Client: The binder covers a surface where a strand, flanking helices and loops meet on a MobA-like NTP transferase domain-containing protein from Eubacteriales.

The target sequence is: MEKIVLILLAAGDSRRFNGNKLLHLFDGKPMYRYLVDEIGKLPETLFEKKIVVTQYQEIMDALGEEGYLVVENHESELGISHSIELGIRAAEAWGDCGFCFAVCDQPYLKGETVRTLVDGFLRSGKGIGCLSCQGELGNPAVFSNRYREELLALEGDVGGRRIIRRHPDDLFLCEVEDGRELVDVDVKKG

The starting 66-residue minibinder is: MEIAKKFGLSEKQLKRYEKIAKNYLKFYKKAKNPKKLLEVLGKSLSPPQREVIKEVFEENGYSVSQ

Computed backbone of the complex, before any changes:
Amino acid sequence: MEKIVLILLAAGDSRRFNGNKLLHLFDGKPMYRYLVDEIGKLPETLFEKKIVVTQYQEIMDALGEEGYLVVENHESELGISHSIELGIRAAEAWGDCGFCFAVCDQPYLKGETVRTLVDGFLRSGKGIGCLSCQGELGNPAVFSNRYREELLALEGDVGGRRIIRRHPDDLFLCEVEDGRELVDVDVKKG
Amino acid sequence: MEIAKKFGLSEKQLKRYEKIAKNYLKFYKKAKNPKKLLEVLGKSLSPPQREVIKEVFEENGYSVSQ
Repeated sequence: MEKIVLILLAAGDSRRFNGNKLLHLFDGKPMYRYLVDEIGKLPETLFEKKIVVTQYQEIMDALGEEGYLVVENHESELGISHSIELGIRAAEAWGDCGFCFAVCDQPYLKGETVRTLVDGFLRSGKGIGCLSCQGELGNPAVFSNRYREELLALEGDVGGRRIIRRHPDDLFLCEVEDGRELVDVDVKKG
Repeated sequence: MEIAKKFGLSEKQLKRYEKIAKNYLKFYKKAKNPKKLLEVLGKSLSPPQREVIKEVFEENGYSVSQ
């Protein structure tokens, strides 16, 4: 089966991905910690390696001590496509791997859902996988290595959703009963 | 460090590059093919970052070529 590298997209000031808010407290805990803690519960064998792409020193320091390879993105103004590129380039250190892209502004996403998505994707024979709830698609998204060049060709604030739309016949949908898991949180509590 | 003067880096930037170099050293120590790993990772790094990696690795007993 194809090896999967996790690429945690935690860079930039893009409002679409809420990078600024990843360091803000949400119910007393930094936003980025919610998903990271859930991923930390998963078997160490689920991902060949874990990569974080970020410009924030706090995230670099924390995840660098938690087994993540740290990739700096000091050009976040180039858009999410640049973070994707940096993650893929670093992942090449471990050979031909598939890529699981995740964002840190989904505080309700469960680790078991991430595991189910990855395991289901690998069994599906499809080249793309993502979450689905009542027809709404969401992150994380998993791509076979065969999509590497298409991913590297993205520009600006264009992410993997563009590729998902181009390849509906190669898409594995991981159905989720609780739609809150797909919700990106933009609003601070308090 | 002389690298900061050579490339016009602030002390904050240099410290950041040193931390990243130490992160990469952790993976280098465990790699099946450490030289290949560093070669691949180095392709995405700027010249000042590569110099900092070389210095940090040498300080820890590892010889690094370009």

What holds them together?

Consultant: Everything I describe, structures and outcomes alike, is predicted and may differ from real binding. The binder's second helix lies along the target strand from Leu69 to Glu72, while its third helix covers target Ala90, Ala93 and Trp94.

Client: The first round swaps binder lysine 30 to glutamate and glutamine 49 to histidine. The lysine has no steady partner, and the glutamine grazes target Glu72. What happens?

Consultant: The variant comes out behind in the prediction. Binder Glu30 pairs with target Lys49, and binder His49 hydrogen-bonds to target Asp61. However, the binder shifts and loses salt bridges to target Glu72 and Asp61, which may outweigh those gains.

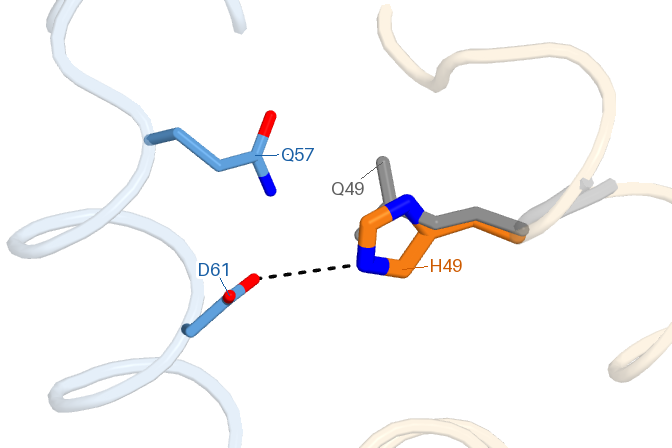
Binder glutamine 49 to histidine near target Gln57 and Asp61, with the old side chain gray, the new one orange and target residues blue. These views use one predicted model apiece and draw its polar contacts as dashes; the text counts only contacts that most of the models share.

Client: What about glutamine 13 to glutamate, asparagine 33 to lysine and serine 44 to glycine? Only the serine reaches the target, brushing its Arg89.

Consultant: This is predicted to bind more weakly than the start. Binder Lys33 makes a backbone hydrogen bond with target Ala93, Gly44 skims target His74, and Glu13 finds no partner. The pose moves, and the second helix loses contacts with target Met60, Asp61 and Glu72, possibly explaining the decline.

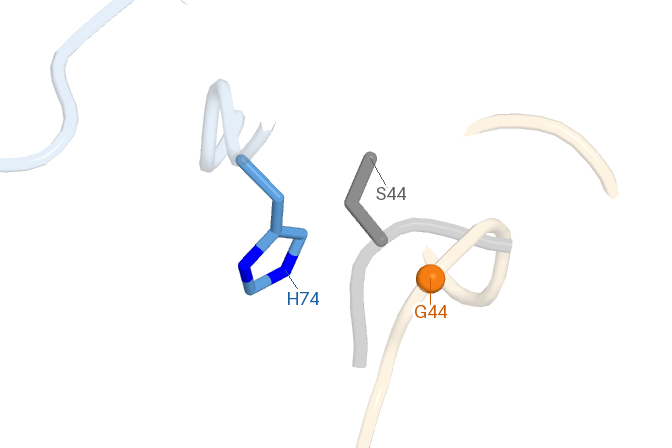
Binder serine 44 to glycine beside target His74.

Client: Suppose asparagine 33 to lysine and serine 44 to glycine come with leucine 45 to alanine. That loop leucine has no lasting target contact.

Consultant: That comes out ahead in the prediction, and all three swaps enter the running best. The binder shifts, its Gly44 and Ala45 backbones hydrogen-bond to target His74, and its Lys33 backbone bonds to target Ala93. Small side chains probably let the main chain approach closely.

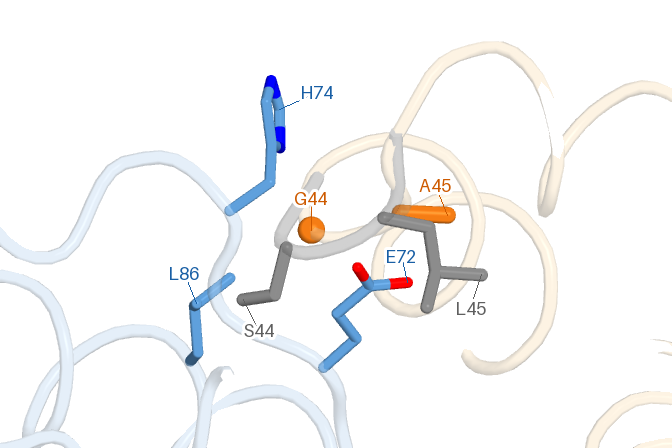
Binder serine 44 to glycine and leucine 45 to alanine, with target Glu72, His74 and Leu86.

Client: Next come asparagine 23 to glycine, lysine 30 to histidine and alanine 31 to valine. The asparagine bonds to the backbone of target Tyr68 and Val70. The other two brush target Trp94, the alanine also Ala93.

Consultant: Predicted affinity is about the same, so the running best stays. Binder Gly23 and His30 have no steady partners, while Val31 rests on target Ala93 and Trp94. Added packing may offset the lost hydrogen bonds.

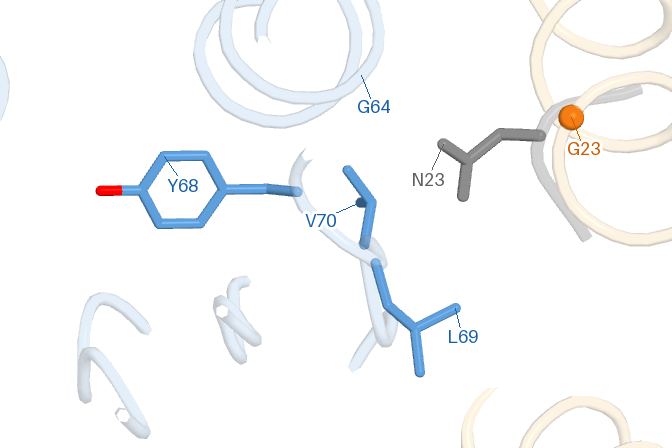
Binder asparagine 23 to glycine, with target Gly64, Tyr68, Leu69 and Val70.

Client: And lysine 33 to valine with alanine 45 to histidine? Their backbones bond to target Ala93 and His74, respectively.

Consultant: The pair is expected to reduce affinity sharply. No reliable bound arrangement emerges, so any reason is tentative: histidine may crowd the close approach, or branched valine may strain its loop.

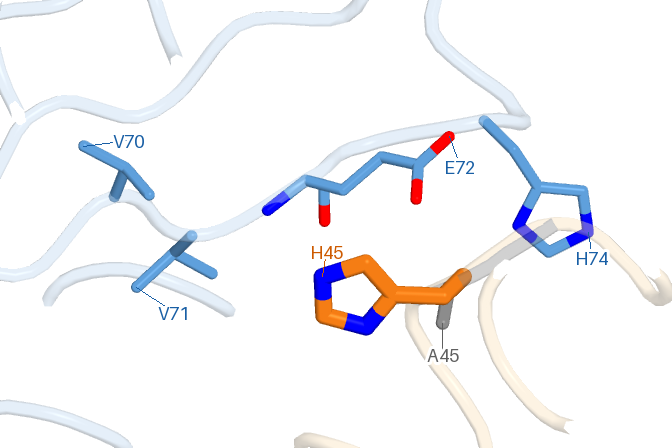
Binder alanine 45 to histidine, overlaid on the earlier pose near target Glu72 and His74.

Client: How about leucine 37 to methionine and arginine 50 to histidine? The leucine sits against target Ala90 and Ala93, and the arginine just reaches target His74.

Consultant: This falls far behind in the prediction, and the binder cannot be placed with confidence. Leucine's shape may suit that alanine patch better than flexible methionine, but either swap could be responsible.

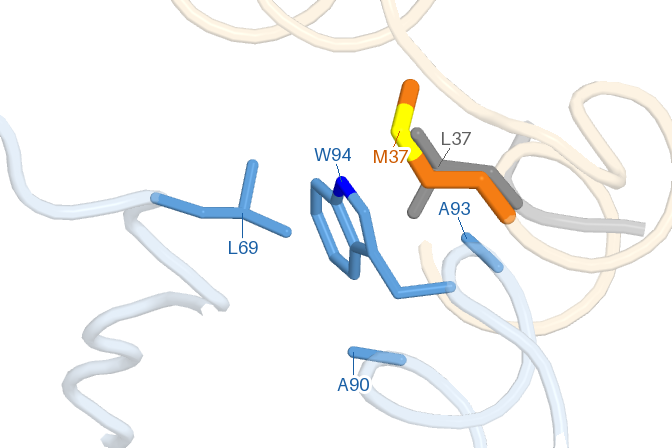
Binder leucine 37 to methionine among target Leu69, Ala90, Ala93 and Trp94.

Client: Another round takes tyrosine 24 to asparagine, phenylalanine 27 to leucine and serine 46 to tyrosine. On the target, the tyrosine covers Leu69 and Val70 and bonds to the strand's backbone, the phenylalanine meets Tyr68, Leu69 and Trp94, and the serine bonds to Glu72 and touches His74.

Consultant: The variant is predicted to bind far more weakly, with no dependable pose. Shrinking two aromatics while enlarging a small hydrogen-bonding residue plausibly disrupts several anchors at once.

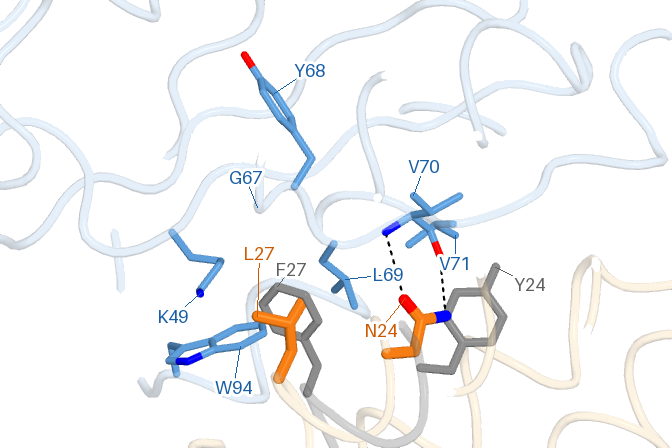
Binder phenylalanine 27 to leucine and tyrosine 24 to asparagine, with target Tyr68, Leu69, Val70 and Trp94.

Client: What of serine 10 to threonine with lysine 30 to glutamate? The serine has no steady contact, and the lysine grazes target Trp94.

Consultant: These are expected to enhance affinity, and both join the running best. Binder Glu30 forms a salt bridge with target Lys49 and bonds through its backbone to target Trp94, while binder Phe27 also settles against that lysine. The threonine gains no partner, so charge matching is the likelier cause, although the same bridge is not enough in the first round's setting.

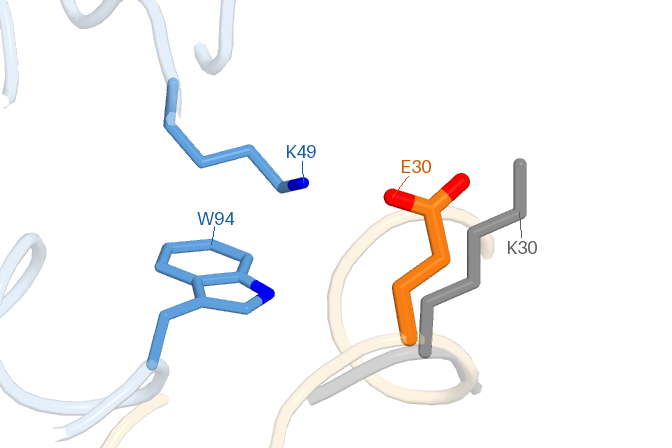
Binder lysine 30 to glutamate, with target Lys49 and Trp94.

Client: Then lysine 32 to valine and alanine 45 to histidine? The lysine lies on target Trp94 and shares a backbone bond with target Ala93. The alanine's backbone holds target His74.

Consultant: That comes out behind in the prediction. Binder Val32 keeps the lysine's contacts, but the His45 backbone bonds to target Glu72 instead. The pose shifts and binder Ile20 leaves target Met60 and Val70, suggesting that accommodating histidine costs hydrophobic packing elsewhere.

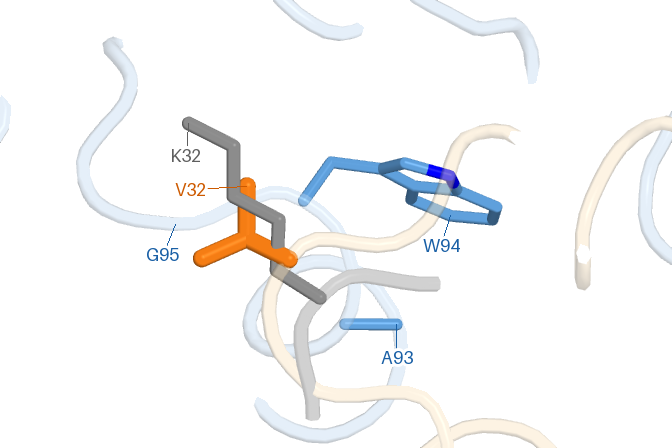
Binder lysine 32 to valine, with target Ala93, Trp94 and Gly95.

Client: Consider lysine 19 to leucine, lysine 32 to arginine and lysine 33 to glutamine. The first forms a salt bridge with target Glu65, and the others bond to target Ala93's backbone.

Consultant: Much weaker binding is predicted. Binder Leu19 loses the bridge, and Arg32 sits near the like charge of target Lys3. Binder Gln33 adds a bond to target Glu92's backbone, apparently too little to offset poorer charge pairing and lost packing elsewhere.

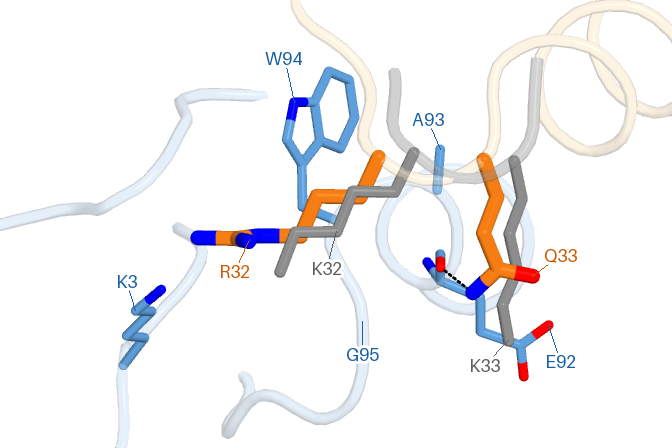
Binder lysine 32 to arginine and lysine 33 to glutamine, with target Lys3, Glu92, Ala93 and Trp94.

Client: What follows from tyrosine 24 to valine, glutamate 30 to phenylalanine and alanine 45 to leucine? They hold the target's strand, Lys49 and His74, respectively.

Consultant: The design lands far behind in the prediction, without a trustworthy placement. Phenylalanine cannot form the salt bridge and leucine may crowd the loop, but the three effects cannot be separated.

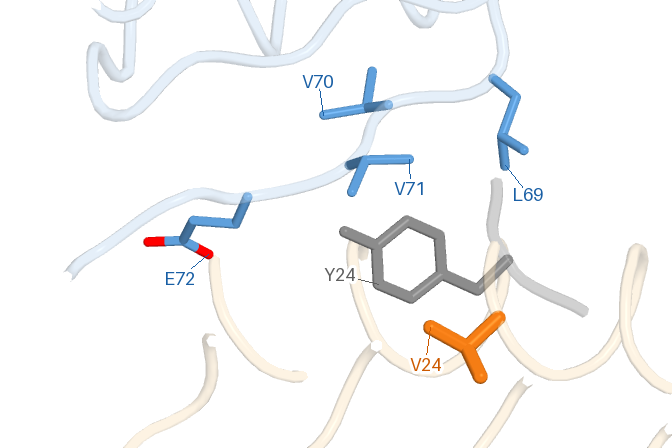
Binder tyrosine 24 to valine beside target Leu69 through Glu72.

Client: And lysine 32 to arginine, leucine 37 to valine and alanine 45 to asparagine? The first two contact target Ala93 and Trp94, the leucine also Ala90, and the alanine bonds to target His74.

Consultant: Together they are expected to reduce affinity greatly. Binder Arg32 preserves the old contacts, but Val37 scarcely reaches target Ala93, and the asparagine only brushes target His74. Valine seems too short for its patch, and two hydrogen bonds to the target strand also disappear.

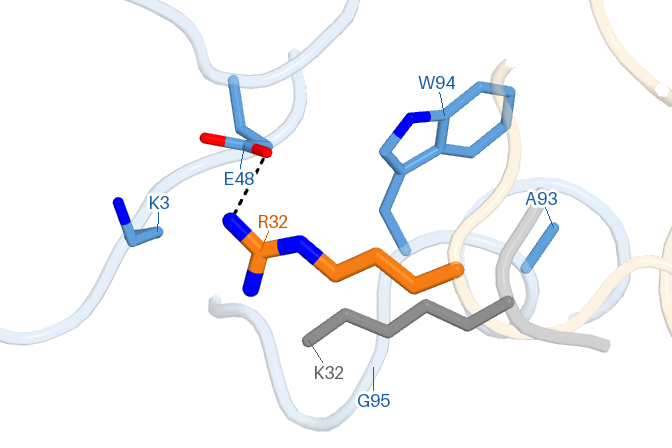
Binder lysine 32 to arginine, with target Lys3, Glu48, Ala93 and Trp94.

Client: How do phenylalanine 27 to leucine and alanine 31 to glycine fare? Both lean on target Trp94, and the ring also meets target Lys49, Tyr68 and Leu69.

Consultant: The variant is predicted to bind much more weakly, and its position is uncertain. Both designs with binder Leu27 behave this way, suggesting that the broad aromatic ring matters, though glycine could also loosen the loop.

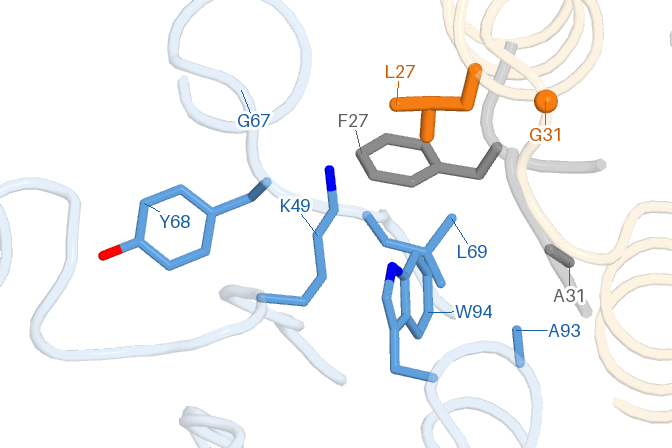
Binder phenylalanine 27 to leucine and alanine 31 to glycine, with target Lys49, Tyr68, Leu69 and Trp94.

Client: Now take tyrosine 24 to serine, lysine 33 to serine and glutamine 49 to histidine. The tyrosine covers and bonds to the target strand, the lysine's backbone holds target Ala93, and the glutamine grazes target Glu72.

Consultant: This comes out ahead in the prediction and becomes the running best. Binder His49 hydrogen-bonds to target Glu72, and binder Ser33 keeps the backbone bond while nestling against target Ala93. Binder Ser24 hardly reaches target Val70, so the tyrosine is dispensable here. The histidine, which has a different partner than in the first round, may compensate, but no swap is isolated.

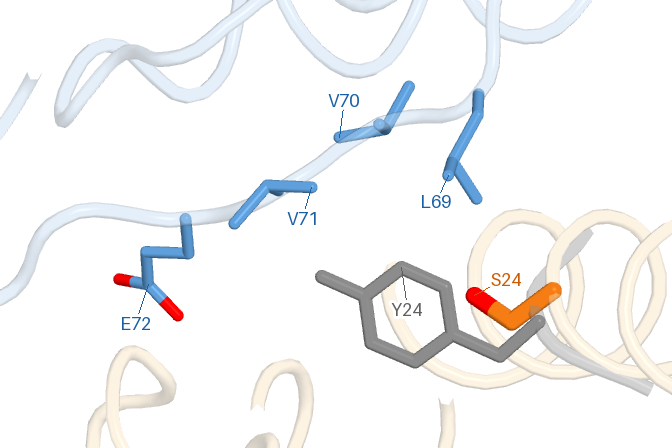
Binder tyrosine 24 to serine beside target Leu69 through Glu72.

Client: What about isoleucine 20 to leucine, alanine 21 to glycine and serine 33 to lysine? The isoleucine rests on target Met60 and Val70, the alanine has no steady partner, and the serine holds target Ala93.

Consultant: The prediction is roughly level, so the running best stands. Each new residue keeps its predecessor's contacts, or lack of them, which probably explains the tie.

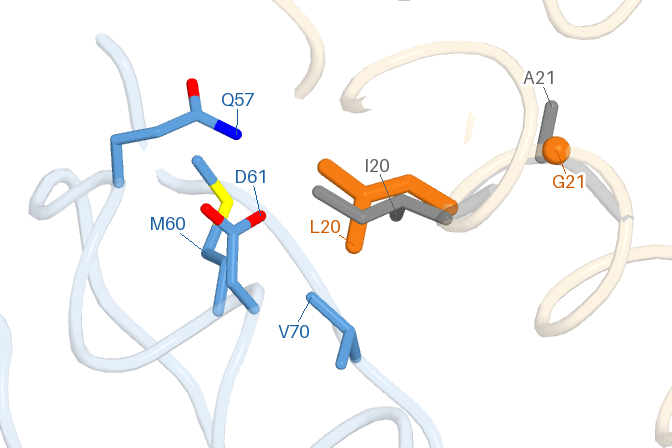
Binder isoleucine 20 to leucine and alanine 21 to glycine, with target Gln57, Met60, Asp61 and Val70.

Client: Which design is best overall?

Consultant: The one carrying Thr10, Ser24, Glu30, Ser33, Gly44, Ala45 and His49, which is predicted to bind far more tightly than the start.

Its sequence is: MEIAKKFGLTEKQLKRYEKIAKNSLKFYKEAKSPKKLLEVLGKGASPPHREVIKEVFEENGYSVSQ

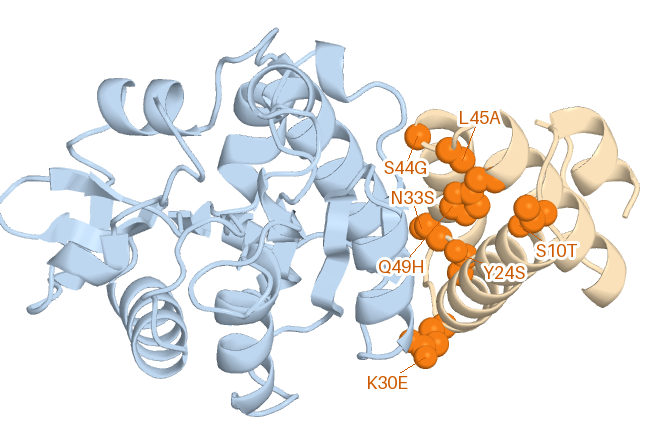
The final complex, with the target pale blue, the binder pale orange and side chains that differ from the start as orange spheres.

Client: So what does this target want from a binder?

Consultant: The predictions favor a hydrophobic center: binder Phe27 against target Tyr68, Leu69 and Trp94, binder Leu37 against target Leu69 and Ala90, and isoleucine or leucine at binder position 20 over target Met60 and Val70. Around it, they favor opposite charges, with binder Arg16, Lys19 and Glu30 facing target Asp61, Glu65 and Lys49. Small residues at binder positions 44 and 45 suit the approach to target His74, while binder Ser46 and His49 hydrogen-bond to target Glu72. Binder position 33 bonds through its backbone and accepts serine or lysine.

The predictions argue against shrinking binder Phe27, replacing Leu37, enlarging Ala45, removing the salt bridges or putting arginine at binder position 32. Because the swaps come in groups, each of these preferences remains an inference.